# Reading a minibinder interface on GvpLGvpF

Our target was the gas vesicle synthesis protein GvpLGvpF from Eubacteriales.

Target sequence: MKQPYLLGFIRNCTDLPSEPPLSPELTRMGEHCVIWCKSPMEIFSTKQDFLSAMLQWFEQIQQLELTVLPIQSGVSVSNEVHLVELLRTYQRELELCFDKVEGCSEYCLTILKRNQEFAHLSYSALRENVQSGKEYLDRMRVWHQLIEREVLQAREIISHFSTRLTPWIKDFWSEAPQTRGAGINLGFLVSNAFKQEFINELKTLLEEVDFTDEWTGPWPPFHFSSFSLKPESFLIHESLNWGKRRVTS

Starting minibinder: MPDGESARAVLSPLIERLPDEADRREARRMIDAFMEEIAGEPELLPVTPANARRILELARQKFPDPNSQHLVSALSQMQRILEFILGDSDLFS

This is the structural model for those sequences.
Amino acid sequence: MKQPYLLGFIRNCTDLPSEPPLSPELTRMGEHCVIWCKSPMEIFSTKQDFLSAMLQWFEQIQQLELTVLPIQSGVSVSNEVHLVELLRTYQRELELCFDKVEGCSEYCLTILKRNQEFAHLSYSALRENVQSGKEYLDRMRVWHQLIEREVLQAREIISHFSTRLTPWIKDFWSEAPQTRGAGINLGFLVSNAFKQEFINELKTLLEEVDFTDEWTGPWPPFHFSSFSLKPESFLIHESLNWGKRRVTS
Amino acid sequence: MPDGESARAVLSPLIERLPDEADRREARRMIDAFMEEIAGEPELLPVTPANARRILELARQKFPDPNSQHLVSALSQMQRILEFILGDSDLFS
């Protein structure tokens, strides 16, 4: 029995990158399609080959400016006949997600300050070579003060970027540092029509700061398409495990 | 044979998707340069999102120069995409 592995959803599409070895297929109900393939365990000899194929496929999708809703977590249907039932079950959720993100791409940005005070005082270093309980408490106090200040600074930077980029974005998310030395992460949902304006303003902003930075994109809207597939009798939420396969030499 | 292959297995697909060949070459060099350190931490050998994050944090600490930090940031962003595709291990035991 064929167990389709779910790759994502797309609206009103008849042309999709379908190259081997992934060979994605479409099943349609109304204006929504589910994209699926054969089990990656049957197609790929290693996890690495599967991951490389998936990243390449997402790149092709974005180069064609197709809007694919990615599925969070590896999910299969138990039987191909359930693909239409899947689309019917999630019709409203799909409509809401596509209304938000269709014609858009995600861009990710990481920012690091170049000169961090007490960069050696990480959370793991709090107990390292400690001579007394007082020394530990003093280090803990300094660590908390530093992370608190770093979080406040990160919020100012996030606010600055989100405000300046507002004309070109539909939405954003952000993540302030959780530990010392972690980068500031931002994500932006950008209409494909504003791609160049967004990139130009982003580059201008990055020139105004003395940070180490990196951005990537366009990506499918991973952080902006919030729904999850509920446990259903026809869904299989199963980790792929190449460790059980015989390795040929 | 547990060794340092876990870092290579997790990061190689990400490295090969960097758009510039010079960046791909430098990222491979970075991974090769700390493979012995990774091999000495057997809890990092399983290919999981948590191990990938820890490996990239170690790389960030090991290679503080700005060019290496740009590469680690790009790899970290791609790793977050892979975490979405593979799911959280807590959901798929």

All structures and outcomes were computed rather than measured, with each effect judged by comparing predicted interfaces.

## 1. H70R

We began in the binder's fourth helix, where His70 rested against the target's Thr212 and hydrogen-bonded to the backbone of Asp213. The predicted effect of H70R was much stronger binding.

Arg70 traded those contacts for a salt bridge with the target's Glu214, while binder Leu86 picked up target Phe50. A fully charged side chain may have suited this polar strand better than histidine's ring, although that did not establish the salt bridge as the cause. This candidate became the parent, the best design so far and the basis for the next replacement.

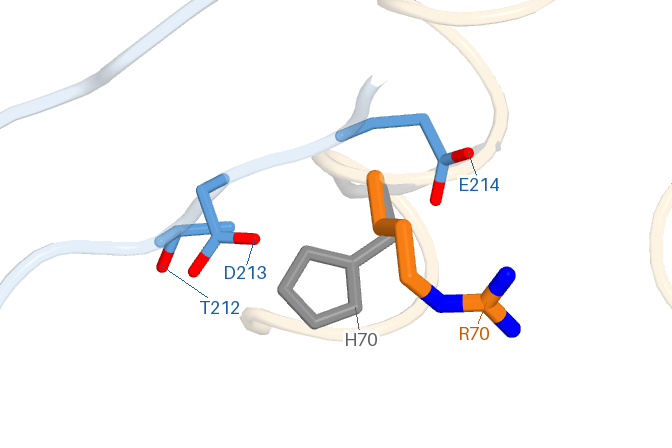
H70R beside target Thr212, Asp213 and Glu214, with the old side chain gray, the new one orange and target residues blue. Each close-up shows one of several predicted models, with close polar atoms joined by dashes; only those that persist from model to model count as bonds in the text.

## 2. P13V

Over in the binder's first helix, Pro13 lay against the target's Gln48 and Leu51. Judged against the parent, the modelled effect of P13V on binding was an improvement.

Val13 kept both partners and added target Ser52, and binder Ala9 met Gln48. Proline cannot donate a backbone hydrogen bond, so valine may have steadied the helix while covering more of the target. The replacement was carried forward.

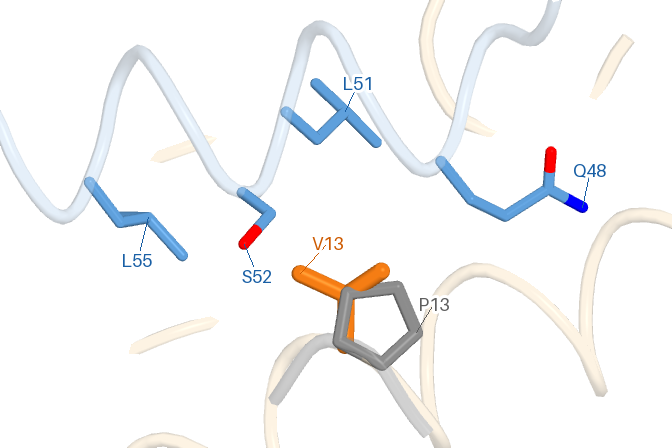
P13V with target Gln48, Leu51, Ser52 and Leu55.

## 3. L82A

Back in the fourth helix, the binder's Leu82 touched the target's Leu55. The model said that L82A strengthened the interface.

The binder shifted, bringing Ala82 against target Leu51. Binder Ile85 left Phe222 and gained Phe50 and Leu51, and binder Ser6 hydrogen-bonded to Lys47. Meanwhile, the backbones of binder Phe84 and Asp90 lost their bonds to target Ser73 and Lys47, respectively. The smaller side chain probably let its neighbors settle more snugly on the target's hydrophobic helix. Ala82 stayed.

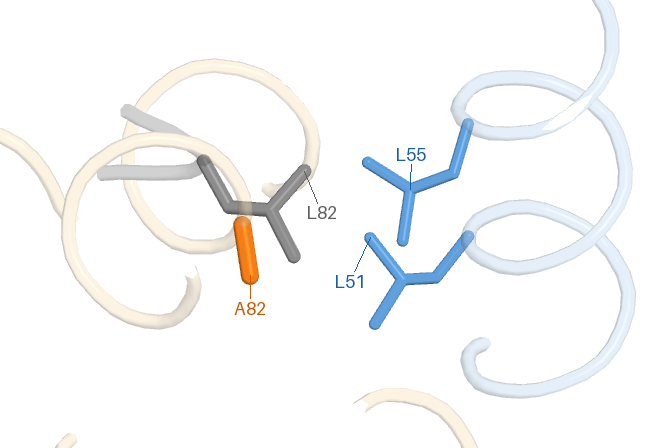
L82A next to target Leu51 and Leu55.

## 4. P46S and P64T

This candidate replaced two binder loop prolines, Pro46 and Pro64, neither in lasting contact with the target. From what the model said, P46S and P64T together likely had no effect on binding.

Ser46 and Thr64 found no steady partners either, and any added loop flexibility seemed to matter little. The parent was unchanged.

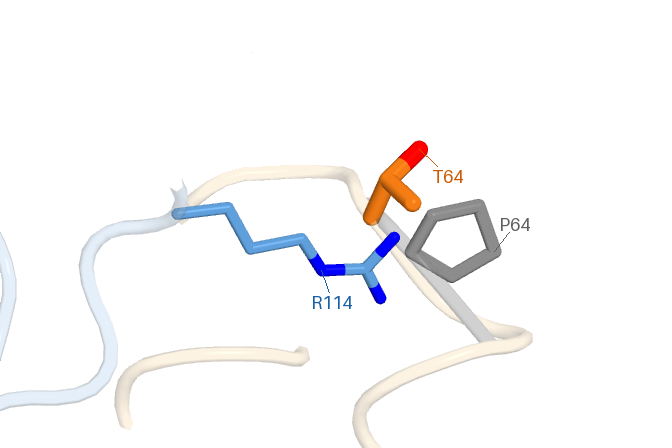
P64T with target Arg114.

## 5. E5N and V47Y

The binder's Glu5 and Val47 also sat in loops without a stable hold on the target. Next to the parent, the variant carrying E5N and V47Y was predicted to bind better.

Asn5 touched target Thr46 and hydrogen-bonded to the backbone of Lys47. Binder Tyr47 leaned on that same lysine and bonded to it through its own backbone. Binder Gly4 and Arg17 gained hydrogen bonds to the target backbone at Gln48 and Leu55, respectively, while Ser6 lost its bond to Lys47.

The pair may have secured this edge of the interface, but we could not credit either replacement alone. Both entered the parent.

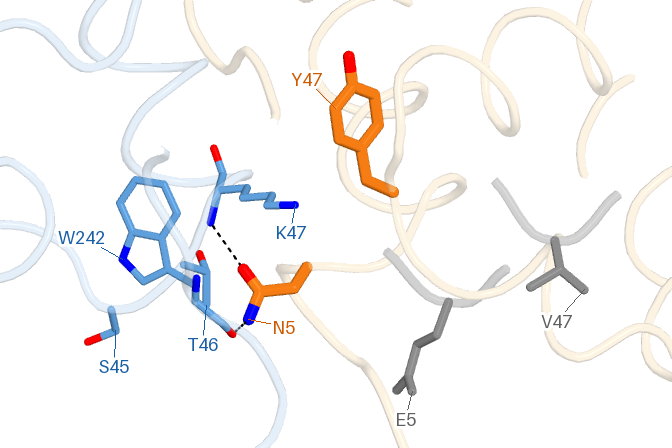
E5N and V47Y near target Ser45, Thr46, Lys47 and Trp242, with the old binder laid onto the new pose.

## 6. R70D

Here we reversed the charge of binder Arg70, the salt-bridge partner of target Glu214. The predicted effect of R70D was that binding became neither stronger nor weaker.

Asp70 hydrogen-bonded to the backbone of target Asp213, despite sitting near the like charge of Glu214. Contacts around target Thr110 rearranged, and binder Tyr47 lost its hydrogen bond. The salt bridge thus appeared dispensable, suggesting that the earlier gain owed more to replacing histidine than to adding a positive charge. The parent kept Arg70.

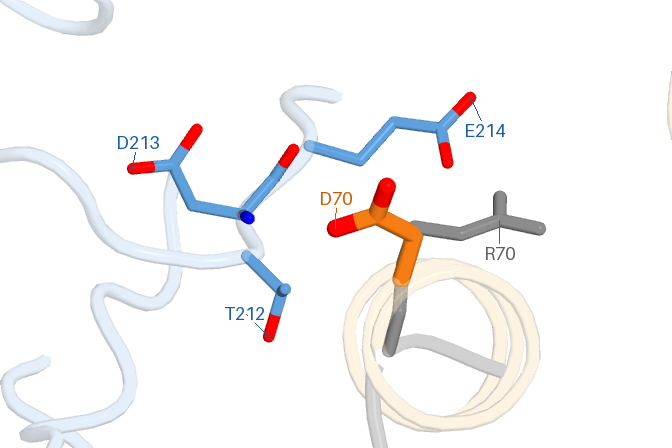
R70D alongside target Thr212, Asp213 and Glu214.

## 7. L86D

Leu86, in the binder's fourth helix, nestled among the target's Lys47, Phe50 and Leu51. Against the parent, the computed effect of L86D was a reduction in binding.

Asp86 formed a salt bridge with Lys47 and a hydrogen bond to target Trp242, but let go of Phe50 and Leu51. Binder Val10 and Arg17 gained some packing, while Arg17 and Tyr47 each lost a hydrogen bond. Taking a carboxylate out of water is costly, and the new polar bonds probably could not repay both that and the lost hydrophobic contact. Leu86 remained.

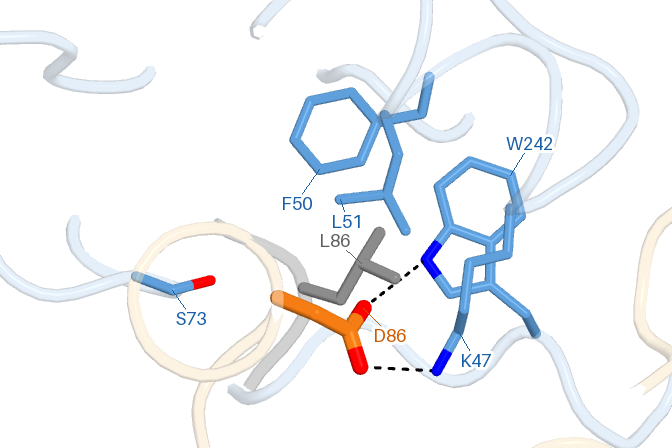
L86D among target Lys47, Phe50, Leu51, Ser73 and Trp242.

## 8. I81T

On the same binder helix, Ile81 met two aromatic target residues, Trp219 and Phe222. The model said that I81T left the interface intact.

Thr81 reached both rings. Threonine branches at the same carbon as isoleucine and retains a methyl group, which may have been enough here. The parent kept isoleucine.

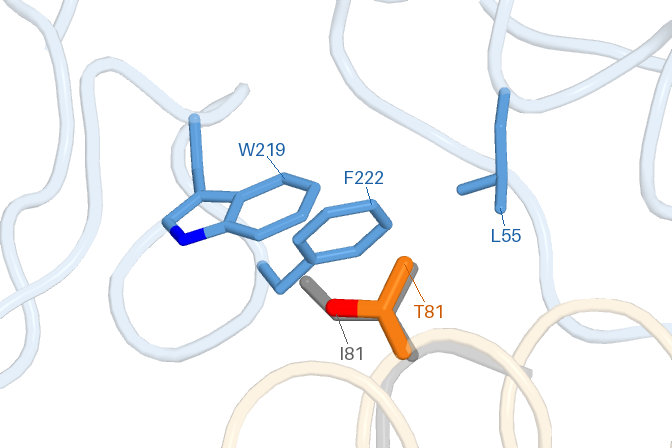
I81T with target Leu55, Trp219 and Phe222.

## 9. F84N

One helical turn along, binder Phe84 spanned the target's Pro70, Ile71, Gln72 and Phe222. Going by the prediction, F84N likely made no difference to binding.

Asn84 held on to Phe222 alone. The contacts did not explain why losing so much packing cost nothing apparent. The replacement was not carried forward.

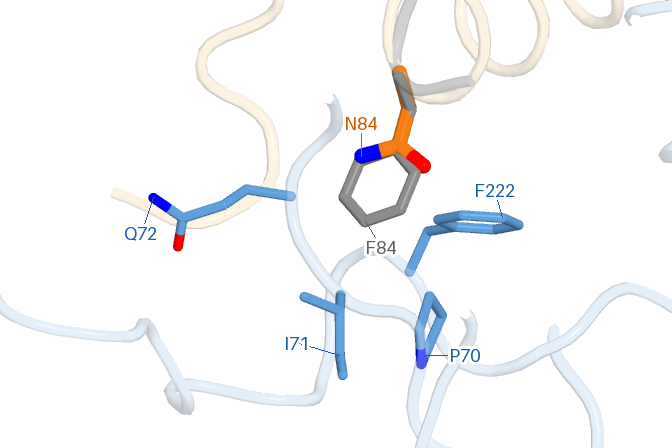
F84N beside target Pro70, Ile71, Gln72 and Phe222.

## 10. R80L

Arg80, also in the binder's fourth helix, formed a salt bridge with the target's Glu175. Next to the parent, the R80L variant was predicted to bind about equally well.

Leu80 lost the bridge and only grazed target Asn185. Salt bridges often yield little net benefit because water already solvates both charges well, and that may have applied here. Arg80 stayed in the parent.

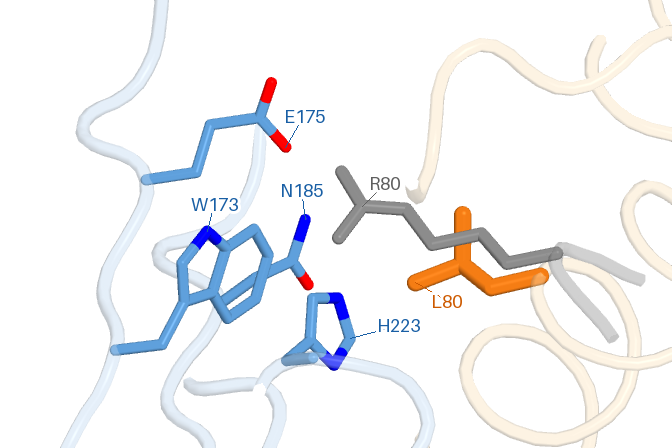
R80L with target Trp173, Glu175, Asn185 and His223.

## 11. I38V and E41D

Ile38 in the binder's second helix and Glu41 in the following loop had no consistent target partners. With I38V and E41D together, modelled binding was neither stronger nor weaker.

Neither shortened side chain engaged the target, although binder Gln77 gained contact with target Thr110 and Trp215. Conservative replacements away from the interface presumably changed too little to matter. Neither was kept.

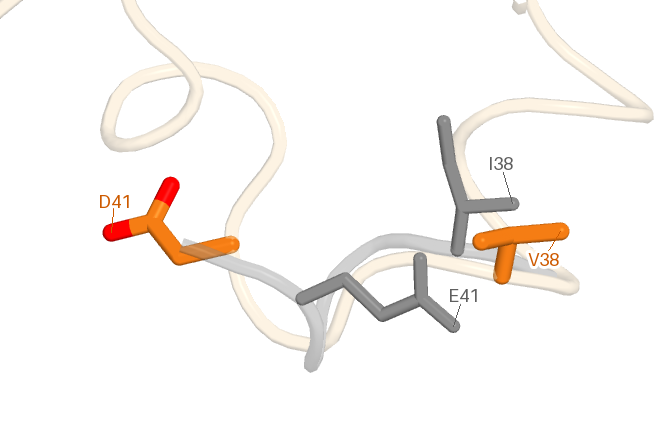
I38V and E41D, with the old binder laid onto the new pose and no target residue close enough to draw.

## 12. D88E

In the loop after the fourth helix, binder Asp88 just brushed the target's Ser239. Judged against the parent, the predicted effect of D88E was neutral.

Glu88 made no lasting contact, and binder Ala74 slipped off target Glu214. The same charge on a longer side chain apparently offered nothing at this rim, and the parent stood.

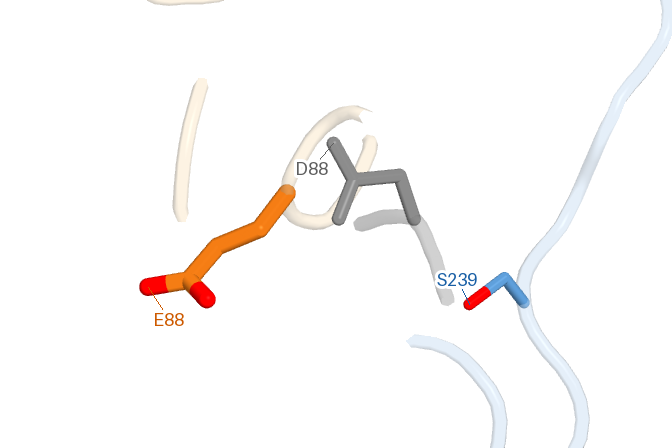
D88E near target Ser239.

## 13. R8Q

Arg8 sat in the binder's first helix without a steady partner on the target. According to the model, R8Q left the interface about as strong as before.

Gln8 was likewise unengaged, though binder Phe92 picked up target Ser228. The charge at position 8 probably contributed little. We continued with the same parent.

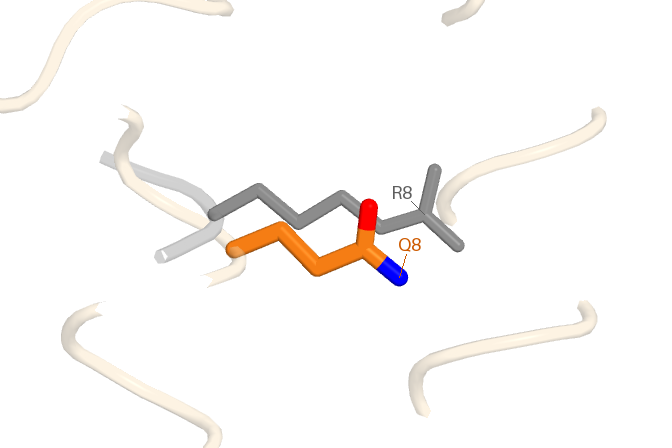
R8Q, with no target residue near enough to be drawn.

## 14. S89Y

Ser89, in the binder's tail, made no persistent target contact. From the model's account, S89Y likely had no effect on binding.

Tyr89 found no stable partner either. An aromatic ring generally needs a surface to lie against, and this position seemed to offer none. Serine was retained.

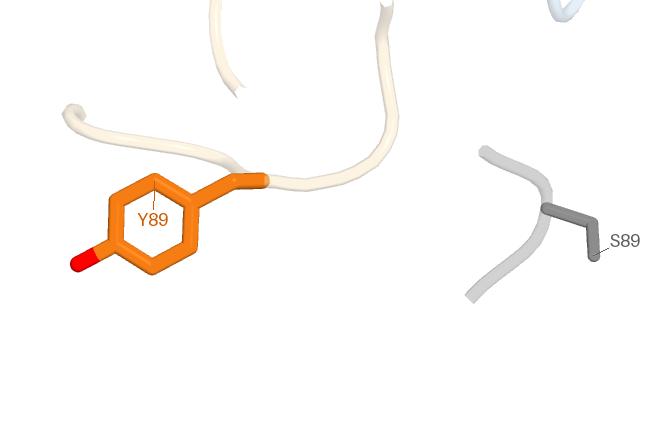
S89Y, with the old binder laid onto the new pose and no target residue within drawing range.

## 15. F84I and D88A

This candidate revisited binder Phe84, which covered target Pro70, Ile71, Gln72 and Phe222, and binder Asp88, which skimmed Ser239. The variant with F84I and D88A was expected to bind about as well as the parent.

Ile84 touched only Phe222, Ala88 had no regular partner, and binder Tyr47 lost its hydrogen bond. The two replacements could have offset each other, but the result agreed with F84N in suggesting that the ring was optional. Neither was adopted.

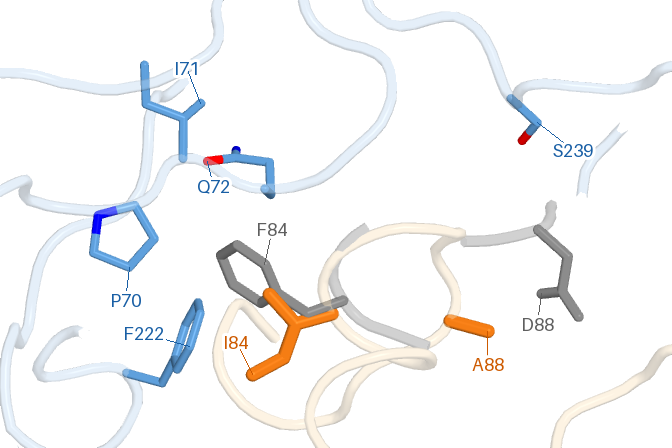
F84I and D88A with target Pro70, Ile71, Gln72, Phe222 and Ser239.

## 16. Q69V

Early in the binder's fourth helix, Gln69 rested on the target's Leu112. The computed effect of Q69V was that binding grew neither stronger nor weaker.

Val69 kept Leu112 and added target Thr212, while binder Phe92 reached target Phe222 and His223. Either side chain probably supplied enough nonpolar surface for Leu112, and the extra contacts brought no evident benefit. The parent kept Gln69.

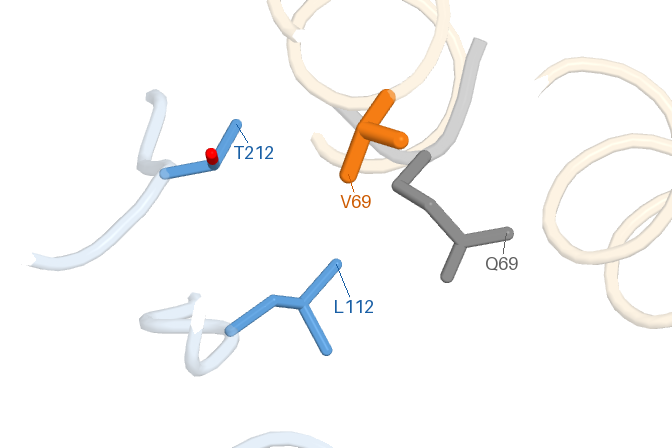
Q69V beside target Leu112 and Thr212.

## What this target wanted from a binder

The best design overall was candidate 5, which carried E5N, P13V, V47Y, H70R and L82A. Its interface was modelled with confidence, and its predicted binding was far better than that of the starting design.

Final sequence: MPDGNSARAVLSVLIERLPDEADRREARRMIDAFMEEIAGEPELLPYTPANARRILELARQKFPDPNSQRLVSALSQMQRIAEFILGDSDLFS

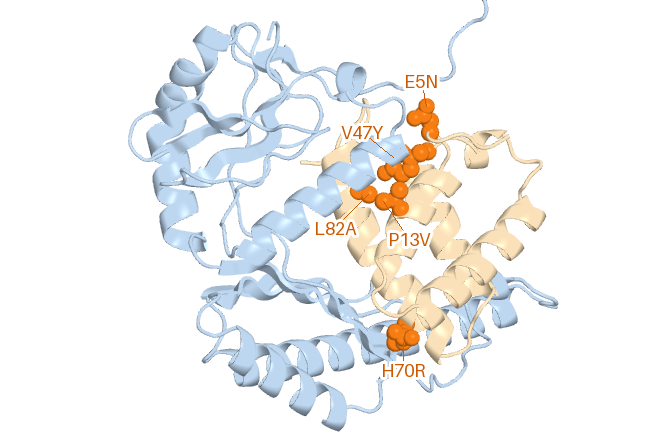
The whole final complex, with the target pale blue, the binder pale orange and side chains that differ from the start as orange spheres.

The predictions favored a nonpolar face against the target helix running from Lys47 to Glu59. On the binder, that meant valine over proline at 13, a small alanine at 82 and leucine at 86, with Ile85 packed alongside. Asn5 and Tyr47 were favored as a pair around target Lys47. At binder position 70, arginine did far better than histidine, and aspartate later matched it.

Binder Arg17 paired with target Glu59, Gln77 hydrogen-bonded to the target's strands, and Met78 lay on Trp219. Like Ile85, these appeared to carry the interface, but none was ever replaced, so their requirements remained untested. Binder positions 69, 80, 81 and 84 tolerated the alternatives tried, and replacements that stayed out of contact brought no gain.

The predictions argued against proline at 13, histidine at 70, leucine's bulk at 82, and giving up the hydrophobic packing at 86 for a carboxylate, even one that made a salt bridge.